# Nanobody substitutions against Asgard translation initiation factor 1A

The target was translation initiation factor 1A from the Asgard group, possibly a single domain of it. The site lay mainly on strands mixing hydrophobic residues with arginines.

Target sequence: MSPRRKDSSETETFRVRTPRRQDGEIFGIIIQMLGHDRVRVRCEDEEIRVGRIPGRMKKRVWMRVGDTVLVVPWAFQSDEKCDVVWRYRNNEIEWLKSRGILKMF

Starting nanobody (VHH): QVQLQESGGGLVQAGGSLRLSCVASGRTISDDAMVWFRQAPGKERKFVAAITGTMTFYAESVKGRFTISRDNAKNTVHLQMNSLKPEDTAVYYCHSLPNYDDPHYWGKGTQVTVSS

Backbone model:
């Protein structure tokens, strides 16, 4: 009974990644570049963390101060350290704000 | 020996304004991220505002009312606080985050009290 629709291109073009809260993902904004693949991130829980940029991202994604990111706090020193897992483009940030999903920056 | 010295706190009525200053000595702060935090009695320290280069960042609760700025010639960061509310009552701390991991620097704080 399910209609067979091939709209994956529209879905992928329109989809904006949202935080997977079960996995500890939270929004952040880069406030400082630290070198050595590290950034300082003001996170939506109001902690400021040092975030590690994984090697896969640093070669494909240009990050700078003011970018909105997703981060995952580390299990140890969770109020001080995180991993960066996603960087949003401007149109994605606008979409998130228009839906009330991103309110903090 | 790096020191951050806050000033400009005090008692003010709701709706009033204060201007906080944080003067640094022992290092040049022009390349640091400079942050204001505040801590109300019995509560955790909370982010207020940050400045990195010319970019500024604010907690939602203060956006539109507070303005962070920096005077690099005087090695000083300011927090202009307008339309003050009783919930803004706290000790305000200046925090210096060099553009490398360690060390970090904290001021001793300045009390802001907003009466209704």
């Amino acid at each position: 009974m399910s209609p067979r629709r091939k709209d994956s291109s529209e879905t992928e073009t329109f989809r904006v990644r949202t935080p997977r809260r079960q996995d500890g993902e939270i929004f952040g904004i880069i406030i400082q570049m630290l070198g050595h693949d590290r950034v300082r991130v003001r996170c939506e829980d109001e902690e400021i963390r040092v975030g590690r940029i994984p090697g896969r991202m640093k070669k494909r994604v240009w990050m700078r101060v003011g970018d909105t990111v997703l981060v995952v706090p580390w299990a140890f020193q969770s109020d001080e350290k995180c991993d960066v897992v996603w960087r949003y483009r401007n149109n994605e940030i606008e979409w998130l704000k228009s839906r009330g999903i991103l309110k903090m920056f | 020996q790096v020191q951050l010295q806050e000033s400009g706190g005090g008692l003010v009525q709701a709706g009033g304004s204060l201007r906080l200053s944080c003067v640094a000595s022992g290092r040049t702060i022009s390349d640091d991220a400079m942050v204001w935090f505040r801590q109300a009695p019995g509560k955790e320290r909370k982010f207020v505002a940050a400045i990195t280069g010319t970019m500024t960042f604010y907690a939602e609760s203060v956006k539109g009312r507070f303005t962070i700025s920096r005077d690099n010639a005087k090695n000083t960061v300011h927090l202009q606080m307008n339309s003050l509310k009783p919930e803004d009552t706290a000790v305000y701390y200046c925090h210096s985050l060099p553009n490398y991991d360690d060390p970090h620097y904290w001021g001793k704080g300045t009390q802001v009290t907003v009466s209704s």

Structures and binding outcomes were all computed; none was measured. Numbering ran sequentially along each chain, without an antibody scheme.

Initially, the binder's CDR2 covered target Ile29, Ile31, Val65 and Gly66. Binder Val35, Phe37, Phe47 and Leu97 gathered around target Ile48, and the CDR3 backbone hydrogen-bonded to target Gln32 and Arg40. Each mutant was built on and compared with the best design so far, the incumbent.

## Asn99Ser

The predicted affinity conferred by Asn99Ser about equalled the incumbent's, so the starting design stayed. This CDR3 asparagine only grazed target Gln32, Met33 and Leu34, and serine was similarly peripheral.

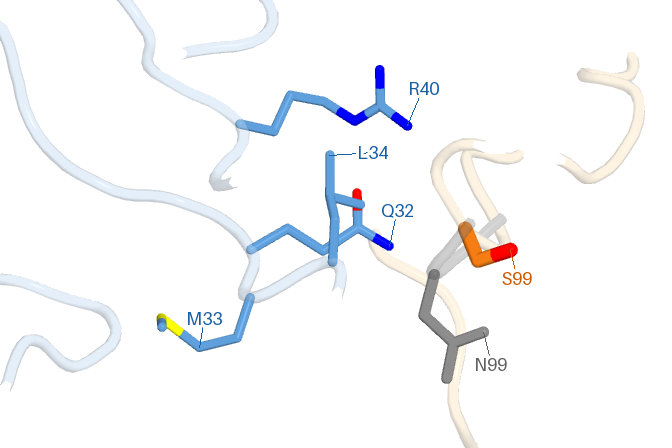
Asn99Ser near target Gln32, Met33, Leu34 and Arg40, with the old side chain gray, the new one orange and target residues blue. These views use one predicted model apiece and draw its polar contacts as dashes; only those that persist from model to model count as bonds in the text.

## Pro98Arg

With Pro98Arg, predicted affinity fell. The CDR3 backbone kept its hydrogen bond to target Gln32 but lost the one to Arg40. Proline's ring probably held the loop in a shape suited to both.

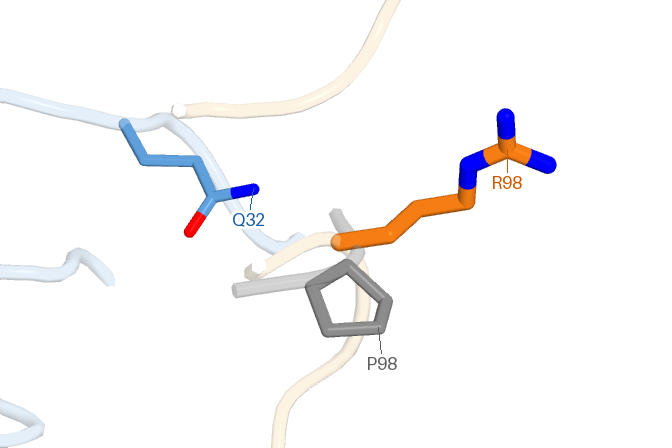
Pro98Arg beside target Gln32.

## Val35Ala/Phe57Leu

The binding outlook for Val35Ala/Phe57Leu was strongly negative in the model. In CDR1, alanine lost valine's contact with target Ile48. In CDR2, leucine left the target's Ile29, Ile31, Val65 and Gly66 for Arg42, and binder Pro98 lost its bond to target Gln32. Either smaller side chain could have contributed.

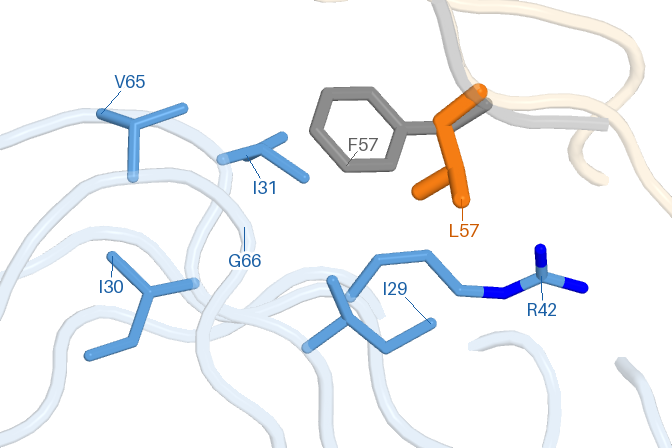
Phe57Leu with target Ile29, Ile30, Ile31, Arg42, Val65 and Gly66.

## His104Lys

For His104Lys, the predicted outcome was a gain of affinity, and this mutant became the incumbent. Both CDR3 side chains merely brushed target Arg40, and binder Phe47 stopped packing on target Ile48, so the contacts did not explain the gain.

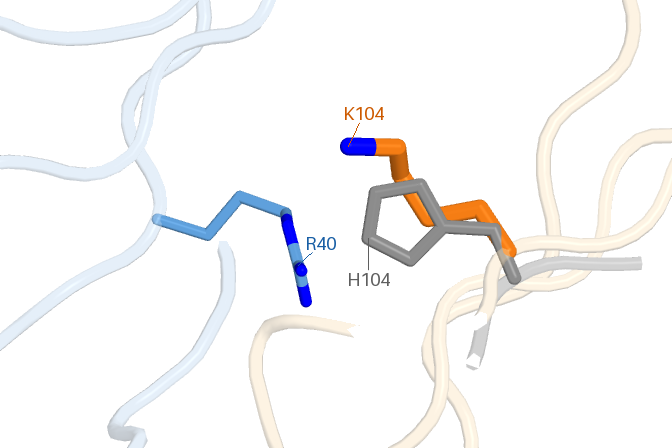
His104Lys near target Arg40.

## Asp32Arg

The modelled affinity conferred by Asp32Arg trailed the incumbent's by far. The CDR1 aspartate had only skimmed target Gln32, yet the mutant could not be placed reliably. Reversing the charge may have been unfavorable against an arginine-rich face.

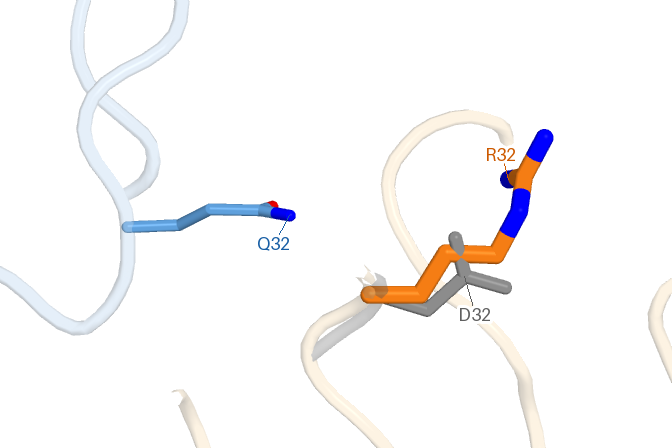
Asp32Arg laid onto the earlier design's pose, near target Gln32.

## Lys104Trp

With Lys104Trp, computed affinity fell sharply. Tryptophan lay against target Arg40, which lysine had hardly reached. The added contact did not explain the loss, though a bulky ring might have hindered CDR3.

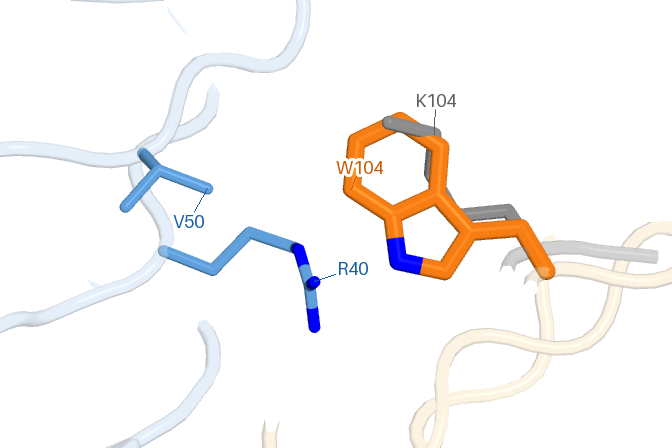
Lys104Trp with target Arg40 and Val50.

## Leu97Thr

The modelled outlook for Leu97Thr was strongly negative. Threonine hydrogen-bonded to target Arg40 but gave up leucine's packing on Ile48 and backbone bond to Gln32. Binder Phe47 and Tyr100 gained contacts, while Thr52 and Phe57 lost some. A short polar side chain apparently could not replace this hydrophobic CDR3 anchor.

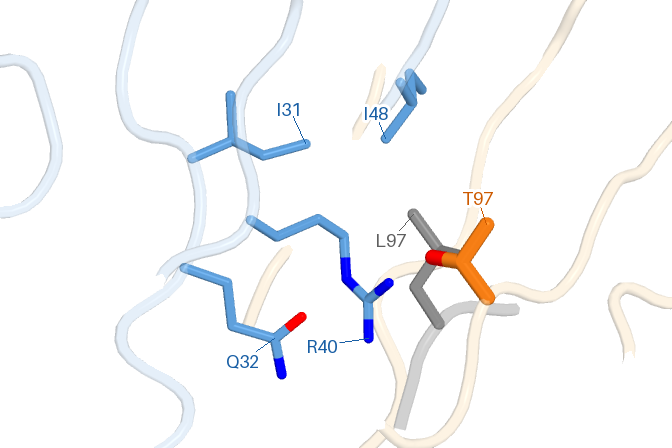
Leu97Thr among target Ile31, Gln32, Arg40 and Ile48.

## Tyr58Phe/Pro98Leu

Tyr58Phe/Pro98Leu brought a predicted loss of affinity. In CDR2, Phe58 made a backbone hydrogen bond to target Arg42, which tyrosine had only grazed in the incumbent. Leu98 lost proline's bonds to target Gln32 and Arg40, although binder Asn99 picked up Arg40, and binder Leu97 left target Ile48. The result echoed Pro98Arg, but neither substitution was isolated.

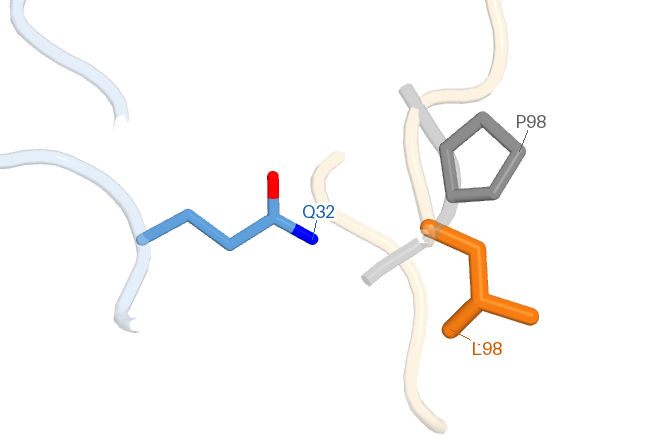
Pro98Leu beside target Gln32.

## Asp102Glu/Pro103Lys

The predicted affinity conferred by Asp102Glu/Pro103Lys exceeded the incumbent's, and both substitutions were carried forward. Neither old CDR3 residue had a stable target contact. Glu102 formed salt bridges with target Arg38 and Lys81 and packed on Val50, while the backbones of binder Asp101, Glu102 and Lys103 hydrogen-bonded to target Arg40.

Glutamate's extra length probably helped it reach the basic residues, and removing proline freed a backbone NH. Their separate shares were unknown.

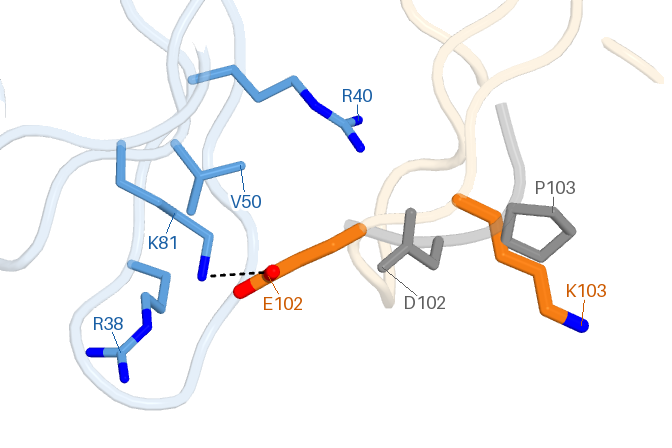
Asp102Glu/Pro103Lys with target Arg38, Arg40, Val50 and Lys81.

## Phe57Leu

With Phe57Leu alone, predicted affinity fell. Leucine kept target Ile29 and touched Arg42 but lost Ile31, Val65 and Gly66. Binder Met55 shifted onto target Ile31 and Gly66, and binder Phe47 and Tyr58 lost backbone bonds to target Glu46 and Arg42, respectively. The broad aromatic ring seemed to cover this hydrophobic patch better.

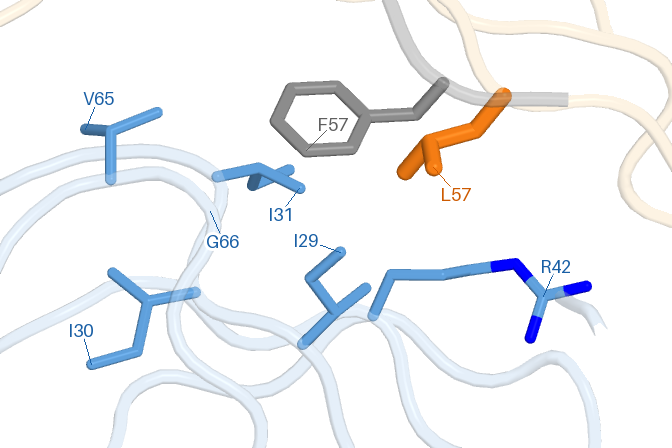
Phe57Leu against target Ile29, Ile30, Ile31, Arg42, Val65 and Gly66.

## Asp32Glu/Ala59Val

The computed outlook for Asp32Glu/Ala59Val was strongly negative. Binder position 32 still skimmed target Gln32, and CDR2 position 59 still skimmed target Arg42. Farther away, binder Asp101 lost its bond to target Arg40, and binder Glu102 lost target Arg38 and Val50. The local contacts did not show which substitution disturbed CDR3.

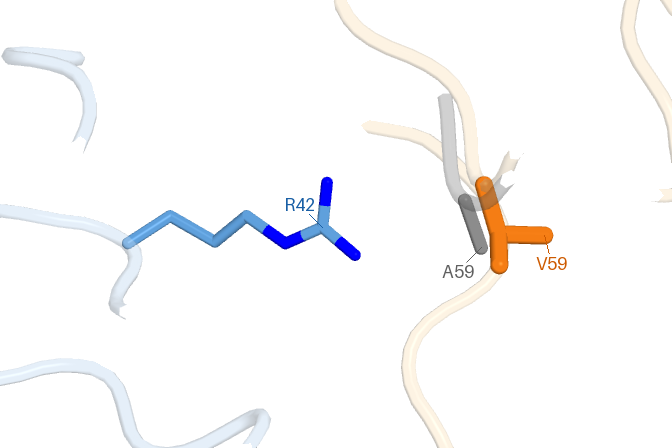
Ala59Val near target Arg42.

## Tyr100Gly/Lys103Pro

The prediction for Tyr100Gly/Lys103Pro was a loss of affinity. Glycine dropped tyrosine's faint contact with target Leu34, and proline lost lysine's backbone bond to target Arg40. Binder Asp101 also let go of Arg40, and binder Glu102 of target Arg38 and Val50. Proline, lacking an NH, may have disrupted this stretch, though glycine remained a possible cause.

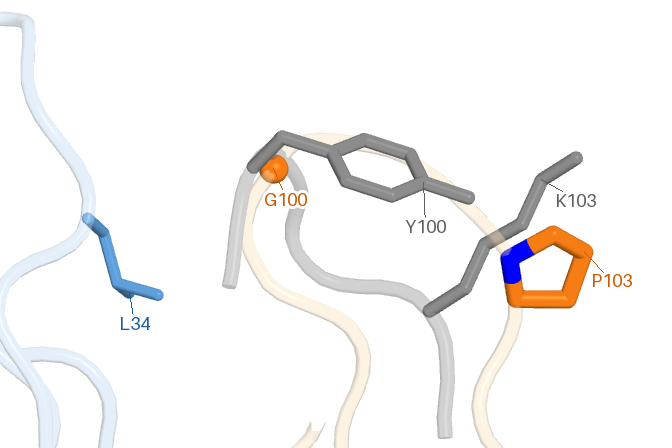
Tyr100Gly/Lys103Pro with target Leu34.

## Ala33Asp

The expected affinity conferred by Ala33Asp lay far below the incumbent's. This CDR1 alanine had rested against target Gln32, and aspartate left no dependable model of the complex. The spot was probably too tight for a larger, charged group.

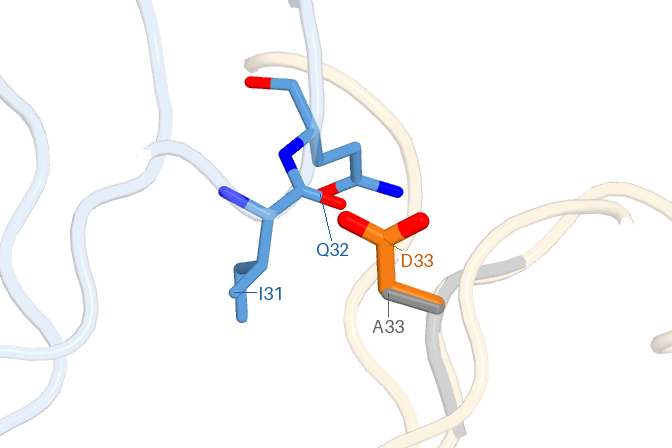
Ala33Asp laid onto the earlier design's pose, beside target Ile31 and Gln32.

## Asn99Glu

With Asn99Glu, modelled affinity fell. Asparagine had packed on target Gln32 in this incumbent, whereas glutamate only grazed Gln32 and Met33. Binder Tyr100 gained target Leu34, but binder Tyr58 lost its bond to target Arg42. Since serine had been tolerated, the unpaired charge was a plausible cause.

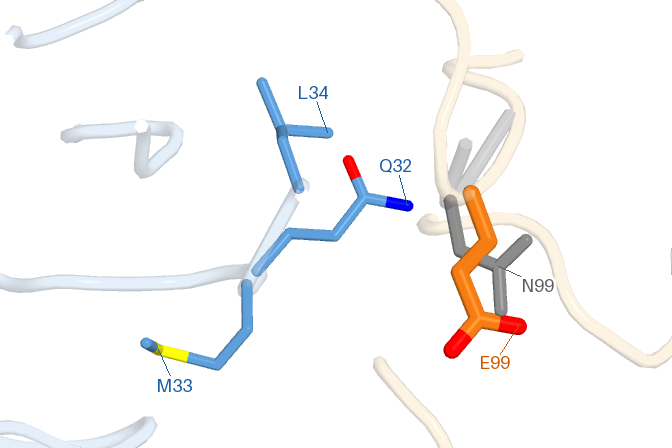
Asn99Glu near target Gln32, Met33 and Leu34.

## Val35Tyr

The predicted outlook for Val35Tyr was strongly negative. Tyrosine reached target Ile31 as well as Ile48, and binder Asn99 gained a hydrogen bond to target Gln32. However, binder Phe37 lost target Ile48, and binder Phe47 and Tyr58 lost their backbone bonds to the target. The large ring probably crowded a cluster that valine had fitted.

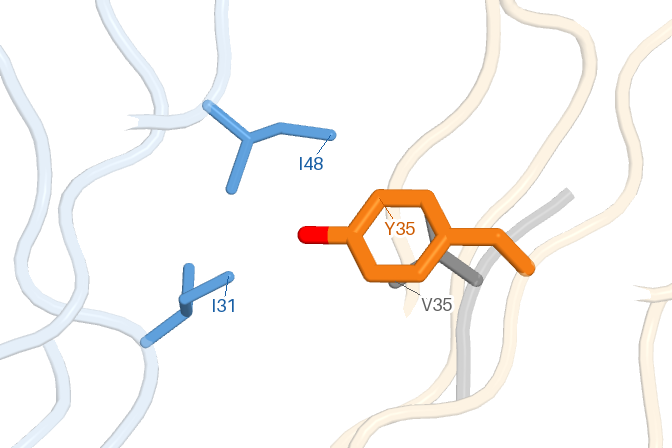
Val35Tyr against target Ile31 and Ile48.

## Leu97Val/Pro98Tyr

Leu97Val/Pro98Tyr gave a large predicted loss of affinity, with no trustworthy binding pose. The original residues had supplied backbone bonds to target Gln32 and Arg40 and packing on Ile48. Shortening the leucine, removing the proline, or both may have undone that anchor.

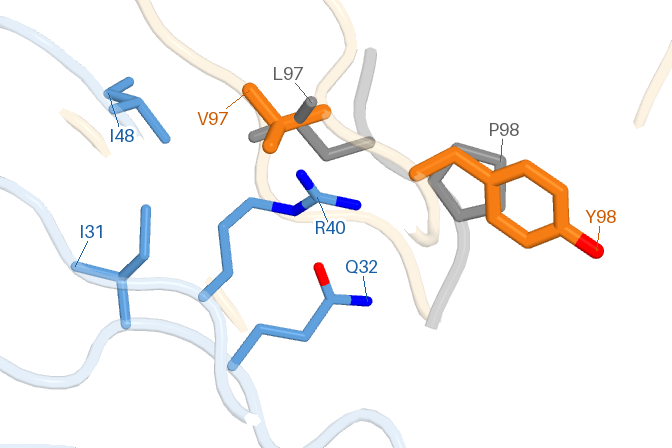
Leu97Val/Pro98Tyr with target Ile31, Gln32, Arg40 and Ile48.

## Tyr100Gly

The predicted affinity conferred by Tyr100Gly alone exceeded the incumbent's, and it was kept. Both residues only brushed target Leu34, so contacts offered no explanation; glycine may have eased the CDR3 turn. The result pointed to Lys103Pro as the liability in the earlier pair.

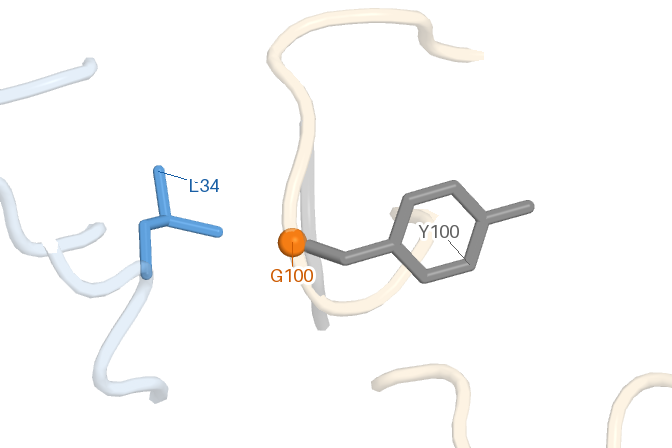
Tyr100Gly near target Leu34.

## Asn99Gln

With Asn99Gln, computed affinity stayed about where it was, and the incumbent stood. Both amides grazed target Gln32 and Met33, with glutamine also approaching Leu34. Glutamine closely matches glutamate in size, which supported charge as the problem in Asn99Glu.

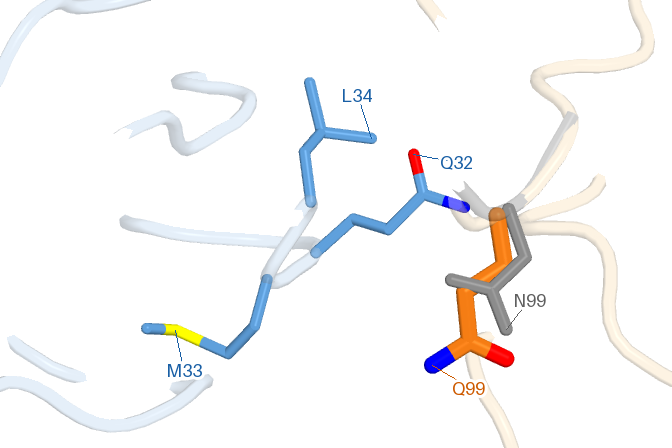
Asn99Gln near target Gln32, Met33 and Leu34.

## Thr52Asn

The modelled outlook for Thr52Asn was negative. Asparagine preserved this CDR2 position's hydrogen bond to the backbone of target Ile31, while binder Glu60 lost contact with target Met104. Threonine may have suited the hydrophobic surroundings better, but the contacts gave no clear reason.

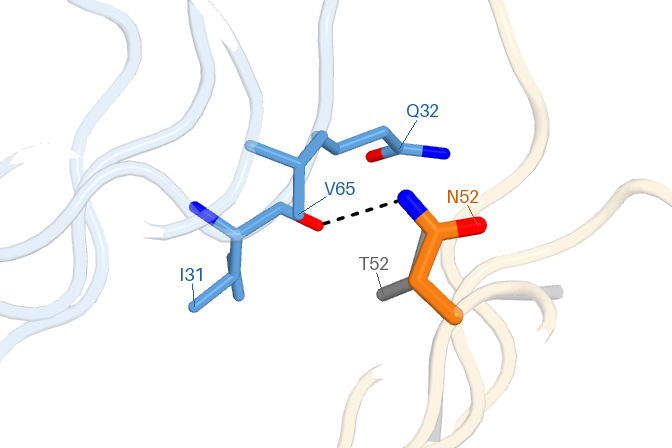
Thr52Asn with target Ile31, Gln32 and Val65.

## What the target wanted from a binder

The best design carried Tyr100Gly/Asp102Glu/Pro103Lys/His104Lys, all in CDR3, and its predicted binding was far better than the start's. In its confidently modelled interface, binder Lys104 also formed a salt bridge with target Glu80.

Final sequence: QVQLQESGGGLVQAGGSLRLSCVASGRTISDDAMVWFRQAPGKERKFVAAITGTMTFYAESVKGRFTISRDNAKNTVHLQMNSLKPEDTAVYYCHSLPNGDEKKYWGKGTQVTVSS

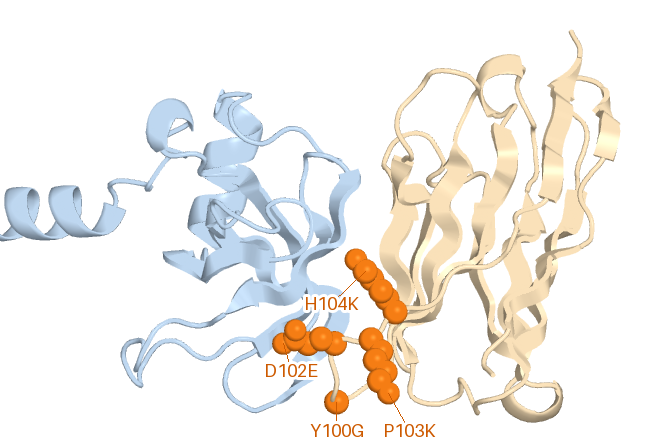
The final complex, with the target pale blue, the binder pale orange and side chains that differ from the start as orange spheres.

The predictions favored closely fitted hydrophobic packing: binder Val35, Phe37, Phe47 and Leu97 around target Ile48, and aromatic Phe57 over target Ile29, Ile31, Val65 and Gly66. They also favored a small binder Ala33 against target Gln32, and Thr52 bonding to the backbone of target Ile31.

In CDR3, they favored rigid Pro98, glycine at 100, and a proline-free backbone at 101–103 hydrogen-bonding to target Arg40. Charges fitted where they had partners, with binder Glu102 facing target Arg38 and Lys81, and binder Lys104 facing target Glu80. Binder position 99 accepted the neutral polar residues tried.

In the binder, the predictions argued against large rings at 35 or 104, acids at 33 or 99, arginine at 32, shorter side chains at 57 or 97, and replacing Pro98. Added contacts often came with weaker predicted binding when the established ones were displaced.